Mutating a minibinder against an MbcA/ParS/Xre antitoxin family protein

The target is an MbcA/ParS/Xre antitoxin family protein.

Target sequence: MTDLEILSSDVIALGNQLRAASLRALEIITVTDGELAEKLLQTFGNADFAASWLVLSQPHFNGKNPLEVLSGGQRDEVVNVLRRIQYGICA

Starting binder sequence: SPMEDFQERLQEAQEEALKKAREEALEVLREKGGADDPEVVAEAETVFENTYEEVFSEAFHEILEELES

Predicted structure:
Amino acid sequence: MTDLEILSSDVIALGNQLRAASLRALEIITVTDGELAEKLLQTFGNADFAASWLVLSQPHFNGKNPLEVLSGGQRDEVVNVLRRIQYGICA
Amino acid sequence: SPMEDFQERLQEAQEEALKKAREEALEVLREKGGADDPEVVAEAETVFENTYEEVFSEAFHEILEELES
């Protein structure tokens, strides 16, 4: 393989690294706020997607990600959005 | 089931975002001579991350918006 192909493989693996970092964020919430972590998993049905949601910019929060909203102390706003999403899935 | 349909849509969106992010990052490497320059590698990594986050955030939101009332 060329050096370019080897480095391309490392760049392509970055998606997995970003997903792993998001899962670490979910693990922290699991330890510090188990009720919220349970709600996240119930809403998305999958830890990977719950973790992705936490770190991706959301229009619900004016372009902030939910993790930023939580660190700003607005837990109830995040829970309210999760309830709306959960109802939408079950509709 | 609705949960399975939701998760399938998210998985497809994530795979497409990764594909686009790879394509954009590889283009940076090809255009600028690749692996021998740490600045080019850093640029490709940045392009990957930004493309992935932008494309997946938009697709994730579209899926959620269709589900919410």
């Amino acid at each position: 393989m060329t050096d370019l192909e080897i480095l391309s493989s490392d760049v392509i693996a970055l998606g997995n690294q970003l997903r792993a970092a998001s899962l670490r964020a979910l693990e922290i919430i699991t330890v510090t706020d188990g009720e919220l972590a349970e709600k996240l998993l119930q809403t998305f049905g999958n830890a990977d997607f719950a973790a992705s949601w936490l770190v991706l910019s959301q229009p619900h929060f004016n372009g902030k990600n939910p993790l930023e909203v939580l660190s700003g102390g607005q837990r109830d706003e995040v829970v309210n959005v999760l309830r709306r999403i959960q109802y939408g899935i079950c509709a | 089931s609705p949960m399975e349909d939701f998760q399938e849509r998210l998985q497809e969106a994530q795979e497409e975002a990764l594909k686009k992010a790879r394509e954009e990052a590889l283009e940076v490497l090809r255009e600028k001579g690749g692996a021998d320059d740490p600045e080019v590698v850093a640029e490709a990594e940045t392009v990957f991350e930004n493309t992935y986050e932008e494309v997946f955030s938009e697709a994730f939101h579209e899926i959620l918006e269709e589900l919410e009332s």

All structures and binding effects described here are computed predictions, not measurements.

The first candidate is L26V+S57Y, and its predicted binding is greatly weakened relative to the starting design, which remains the running best. Binder L26, in the first helix, rests against target S8, whereas the shorter valine only grazes target L4. In the second helix, tyrosine at 57 keeps the contact with target L56 but loses serine's hydrogen bond to the backbone of target S57. Binder Q7 also loses its hydrogen bonds to the target backbone. Either mutation could be responsible.

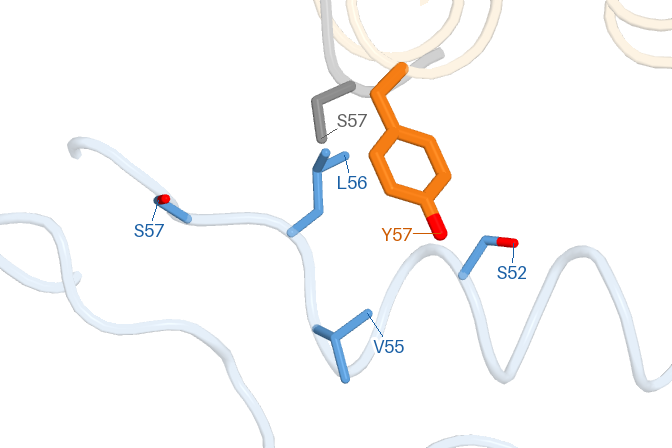
S57Y is shown near target S52, V55, L56 and S57, with the old side chain gray, the new one orange and target residues blue. Here and below, any dashes link polar atoms that lie close in one sampled model; the text follows the consensus of the predictions, so the two can differ.

If M3P+E53F goes ahead, the running best is predicted to remain by far the better binder. Binder M3 lies against target F44, G45 and I89, while proline reaches only I89, and binder Q7 loses its bond to target G45. Phenylalanine at 53 adds target L18 to an existing contact with target L56, but the losses near the binder's N-terminus may outweigh that.

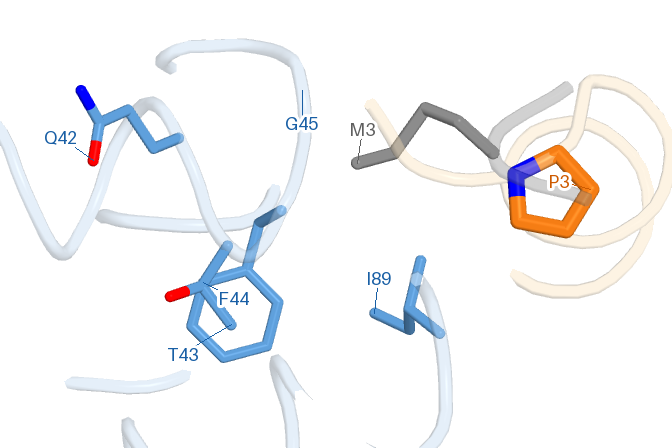
M3P is shown with target F44, G45 and I89.

With Y52N included, the binder is expected to underperform the running best. The tyrosine, in the second helix, leans on target L18, but the small, polar asparagine finds no lasting partner. The binder shifts, and its Q7 bonds to the backbone of target Q42 instead of F44 and G45. The ring therefore seems to help position the whole binder.

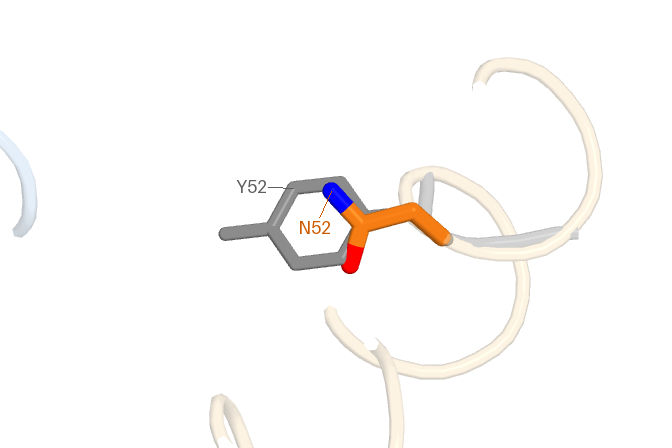
Y52N is shown with the old binder laid onto the new pose and no target residue close enough to draw.

Next, Q14M versus the running best: the variant is modelled to bind more weakly. Binder Q14, in the first helix, only brushes target D48, F49 and S52, and methionine only brushes target R19. Such marginal contacts do not explain the loss.

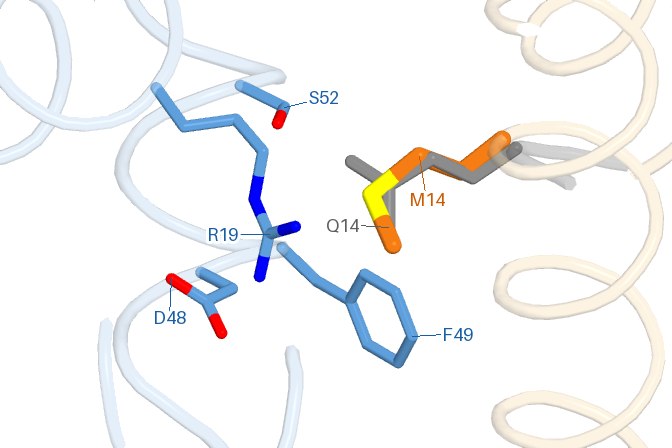
Q14M is shown with target R19, D48, F49 and S52.

The E68M form of the binder is predicted to grip the target more tightly, and it becomes the running best. Near the end of the second helix, glutamate makes a hydrogen bond to target H60 and a salt bridge with target R84. Methionine instead nestles against both and also reaches target I85. Exposed salt bridges often yield little because water competes for the charges, so covering this patch with a flexible, nonpolar chain may be worth more.

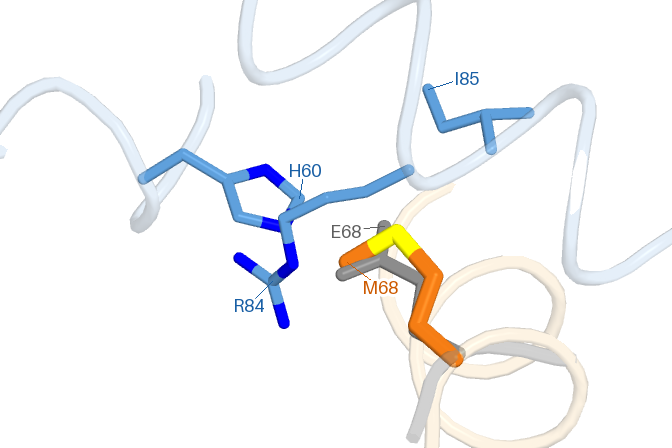
E68M is shown with target H60, R84 and I85.

For L64Q+L67I, the computed call is weakened binding relative to the running best. Both second-helix positions keep their partners, target I85 for 64 and target G88 and I89 for 67, and glutamine adds hydrogen bonds to target W53 and Q58. However, binder Y52, E53 and M68 lose touch with target L18, L56 and H60, respectively. The new bonds may not repay the cost of burying an amide, though neither mutation is tested alone.

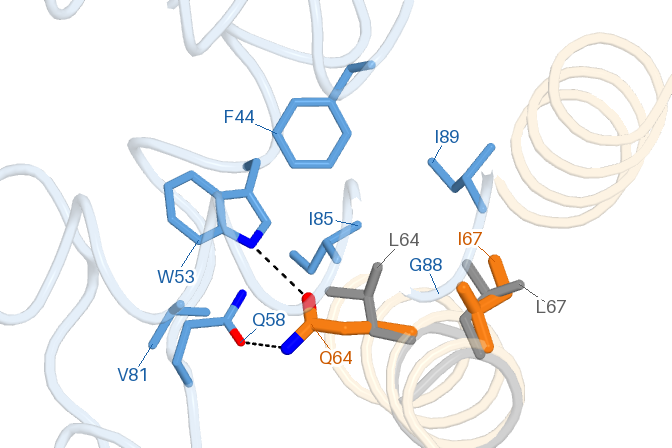
L64Q+L67I is shown with target W53, Q58, I85, G88 and I89.

If P2W+G34W is adopted, the variant is expected to fall far short of the running best. Tryptophan at 2 keeps proline's contact with target I89 and adds C90, while tryptophan at 34 brings a previously unengaged loop position against target L4 and L7. Among other rearrangements, binder M3 and L26 lose target I89 and L7, respectively. The bulky rings may displace useful neighbors, or the loop may need glycine's flexibility.

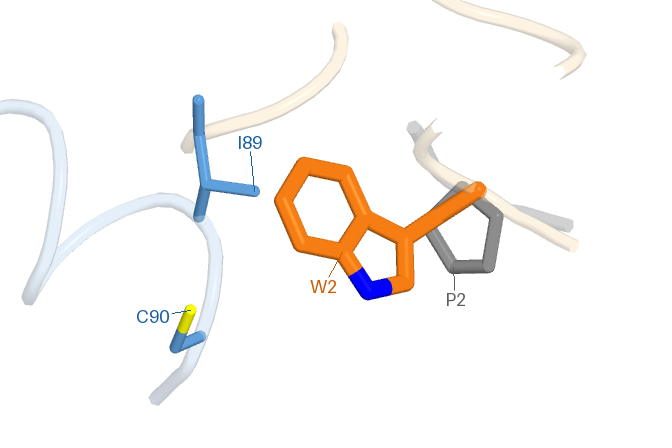
P2W is shown with target I89 and C90.

With L67V alone, the binder is predicted to track the running best closely, and the mutation is not kept. Valine reaches target G88 and I89 just as leucine does, although binder P2 loses contact with I89. A smaller hydrophobic side chain appears sufficient here.

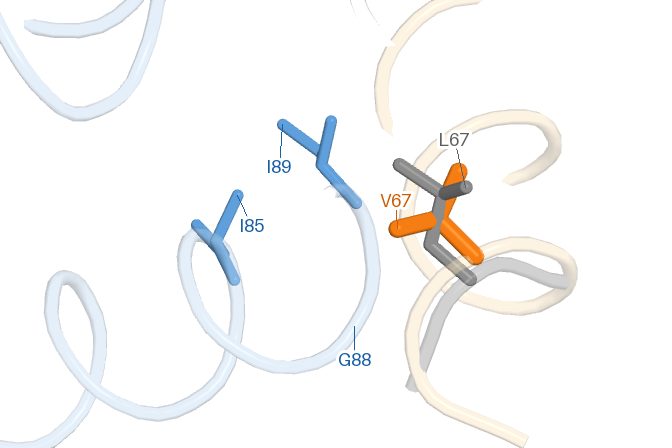
L67V is shown with target I85, G88 and I89.

Now Q11R+E49T versus the running best: they bind about the same in the prediction, so nothing is carried forward. At binder position 11, in the first helix, glutamine and arginine both merely skim target F49. In the second helix, E49 lies against target L18, while threonine hardly reaches target L14 and L18. Loosening that contact seems to cost little.

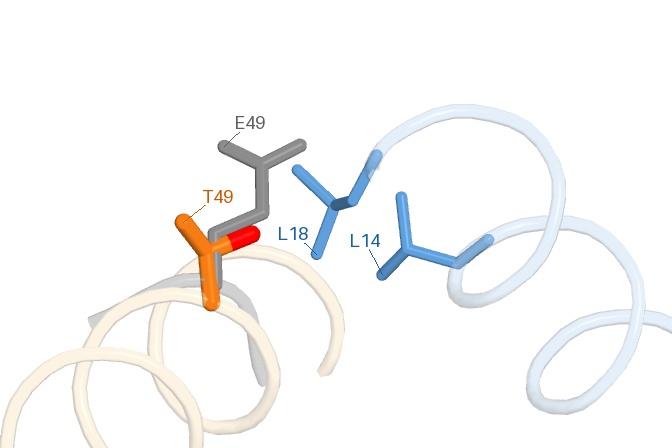
E49T is shown with target L14 and L18.

The L10Q form is computed to grip the target far less tightly. Binder L10, in the first helix, sits against the ring of target F49, and with glutamine the binder cannot be placed reliably on the target. The side chains are similar in size, which suggests that nonpolar character is what matters.

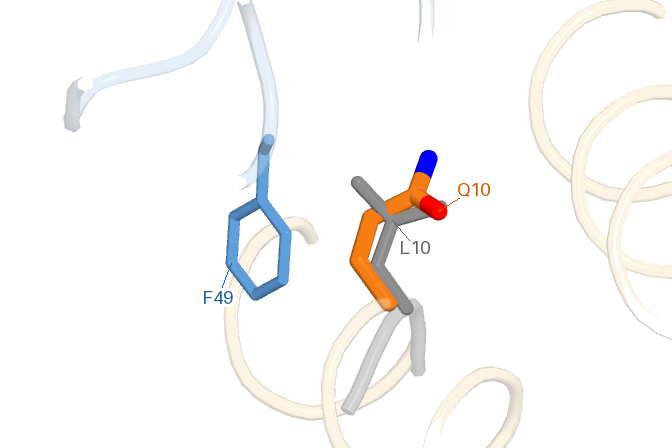
L10Q is shown with target F49.

For L10K+A25P, predicted binding is greatly weakened relative to the running best. Binder L10 and A25 meet target F49 and V11, respectively, but the variant has no dependable bound arrangement. Lysine puts a charge where glutamine already fares badly, and proline probably disrupts the first helix. Either could suffice.

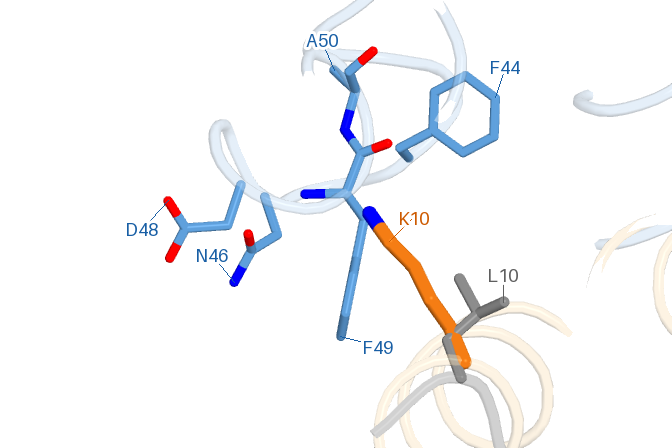
L10K is shown near target F44, N46, D48, F49 and A50, with the variant laid onto the earlier design's pose.

If E49Q goes ahead, the running best is expected to be roughly matched, so it stays in place. Glutamine lies against target L18 as glutamate does, suggesting that this contact does not need a negative charge.

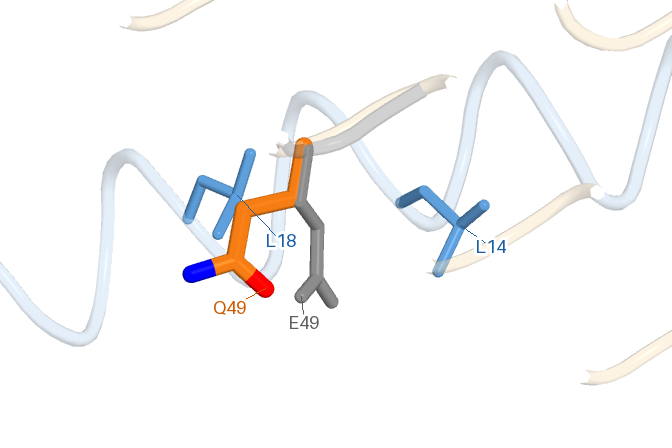
E49Q is shown with target L14 and L18.

With Q7M+L18T included, the binder is predicted to underperform the running best by a wide margin, and its placement becomes uncertain. Binder Q7 touches target F49 and hydrogen bonds to the backbone of target F44 and G45, bonds that methionine cannot reproduce. Binder L18 scarcely meets target G15, but threonine there could destabilize the first helix, so the cause is unresolved.

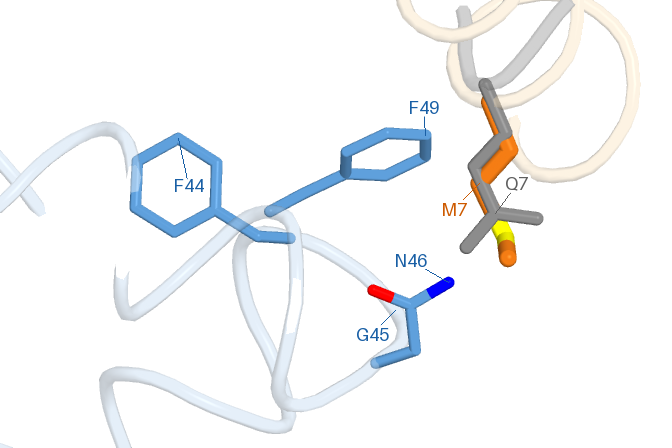
Q7M is shown with target F44, G45, N46 and F49.

Then A25Y+E49K versus the running best: the variant is modelled to bind more tightly, and both mutations join E68M. Where binder A25 touches target V11, the larger tyrosine reaches target L14. Lysine at 49 keeps the contact with target L18, plausibly through its long hydrocarbon stem. Fuller coverage of this hydrophobic target helix could explain the gain, but neither mutation can be credited alone.

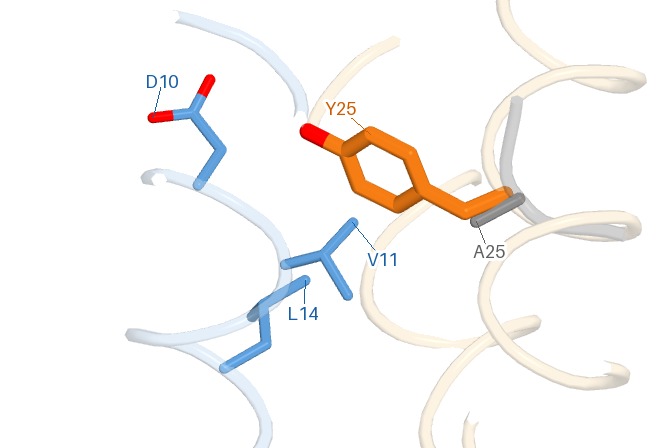
A25Y is shown with target D10, V11 and L14.

The F56L+S57A form is predicted to grip about as tightly as the running best and is not retained. Both second-helix positions still touch target L56, though alanine gives up serine's hydrogen bonds to target S57. Binder M3 and E53 also lose contacts, while binder L10 gains target F44 and binder Q14 engages target F49 and S52. These changes may offset each other.

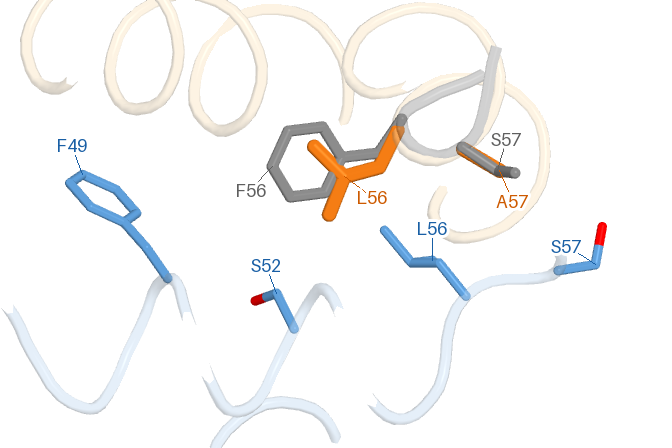
F56L+S57A is shown with target F49, S52, L56 and S57.

For F56L+L67V, computed binding is essentially unchanged, and the running best stands. Leucine at binder position 56 keeps the contact with target L56, so an aromatic ring seems optional there. Binder L67 now touches only target G88, whereas valine also meets I85 and I89. Elsewhere, target F44 loses binder M3 and F60 but gains binder L10.

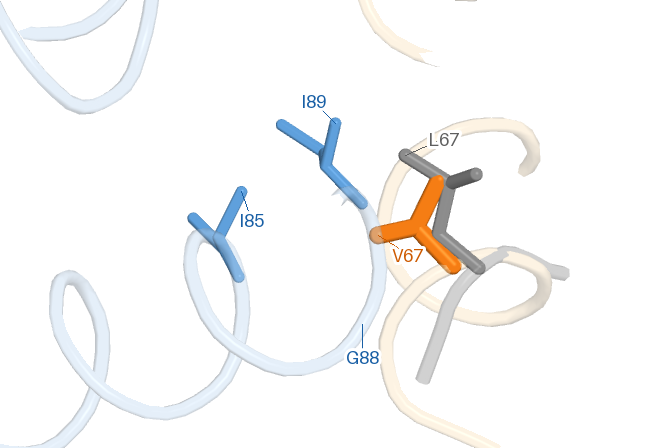
L67V is shown beside target I85, G88 and I89.

If Q7L goes ahead, the running best is predicted to remain the better binder. Leucine preserves the contact with target F49 but cannot hydrogen bond to the backbone of target F44 and G45. Because this mutation stands alone, it is clearer evidence that glutamine's amide is useful here.

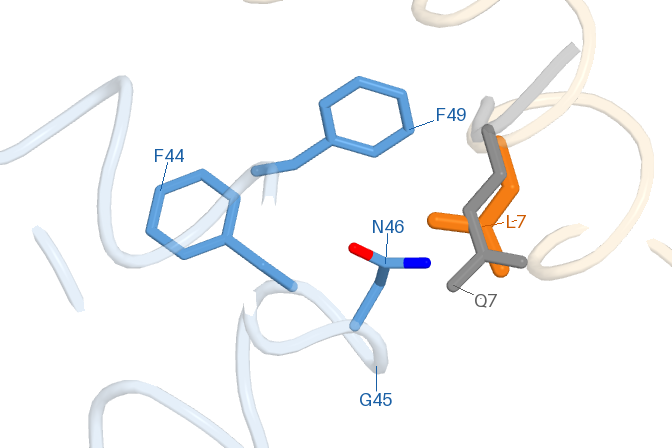
Q7L is shown with target F44, G45, N46 and F49.

With R22A+L67V included, the binder is expected to outbind the running best, and both mutations are kept. Alanine at 22, in the first helix, preserves arginine's contact with target V11 without the bulk or charge. Valine at 67 touches target I89 as well as G88, while binder P2 loses I89. The earlier neutral results with L67V hint that R22A matters, but R22A is never tested alone.

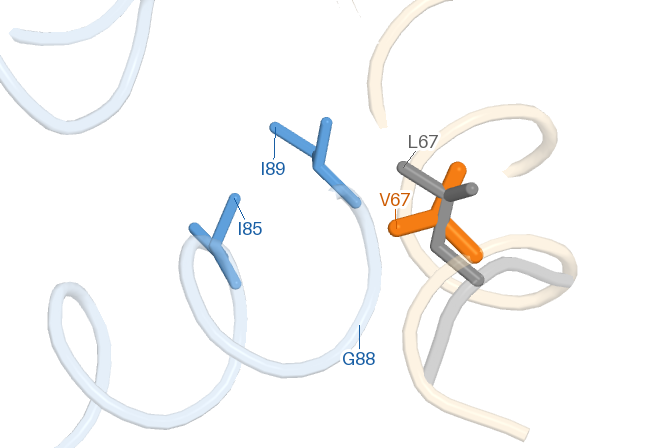
L67V is shown near target I85, G88 and I89.

The best design overall is R22A+A25Y+E49K+L67V+M68 in place of the original E68, with a confidently modelled interface and far better predicted binding than the start.

Final binder sequence: SPMEDFQERLQEAQEEALKKAAEEYLEVLREKGGADDPEVVAEAETVFKNTYEEVFSEAFHEILEEVMS

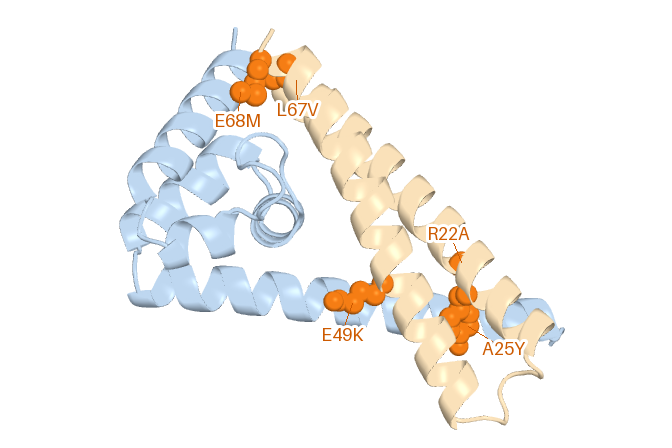
The final complex is shown with the target pale blue, the binder pale orange and the side chains that differ from the start as orange spheres.

The predictions favor a largely hydrophobic interface with a specific polar anchor. On the binder's first helix, that means glutamine at 7 to bond with the backbone of target F44 and G45, leucine at 10 against target F49, and probably methionine at 3. Facing target V11, L14 and L18, they favor tyrosine at binder position 52 and the combination of A22, Y25 and K49, although 49 tolerates several side chains.

Around target H60, R84, I85 and I89, the predictions favor nonpolar binder residues: methionine at 68, valine or leucine at 67, and probably leucine at 64. Binder positions 56 and 57 together accept smaller nonpolar side chains against target L56. The changes to avoid are polar residues at 10, loss of the amide at 7, asparagine at 52 and methionine at 14. Prolines at 3 and 25, tryptophans at 2 and 34, and L26V+S57Y also look unfavorable, though that evidence comes only from paired mutations.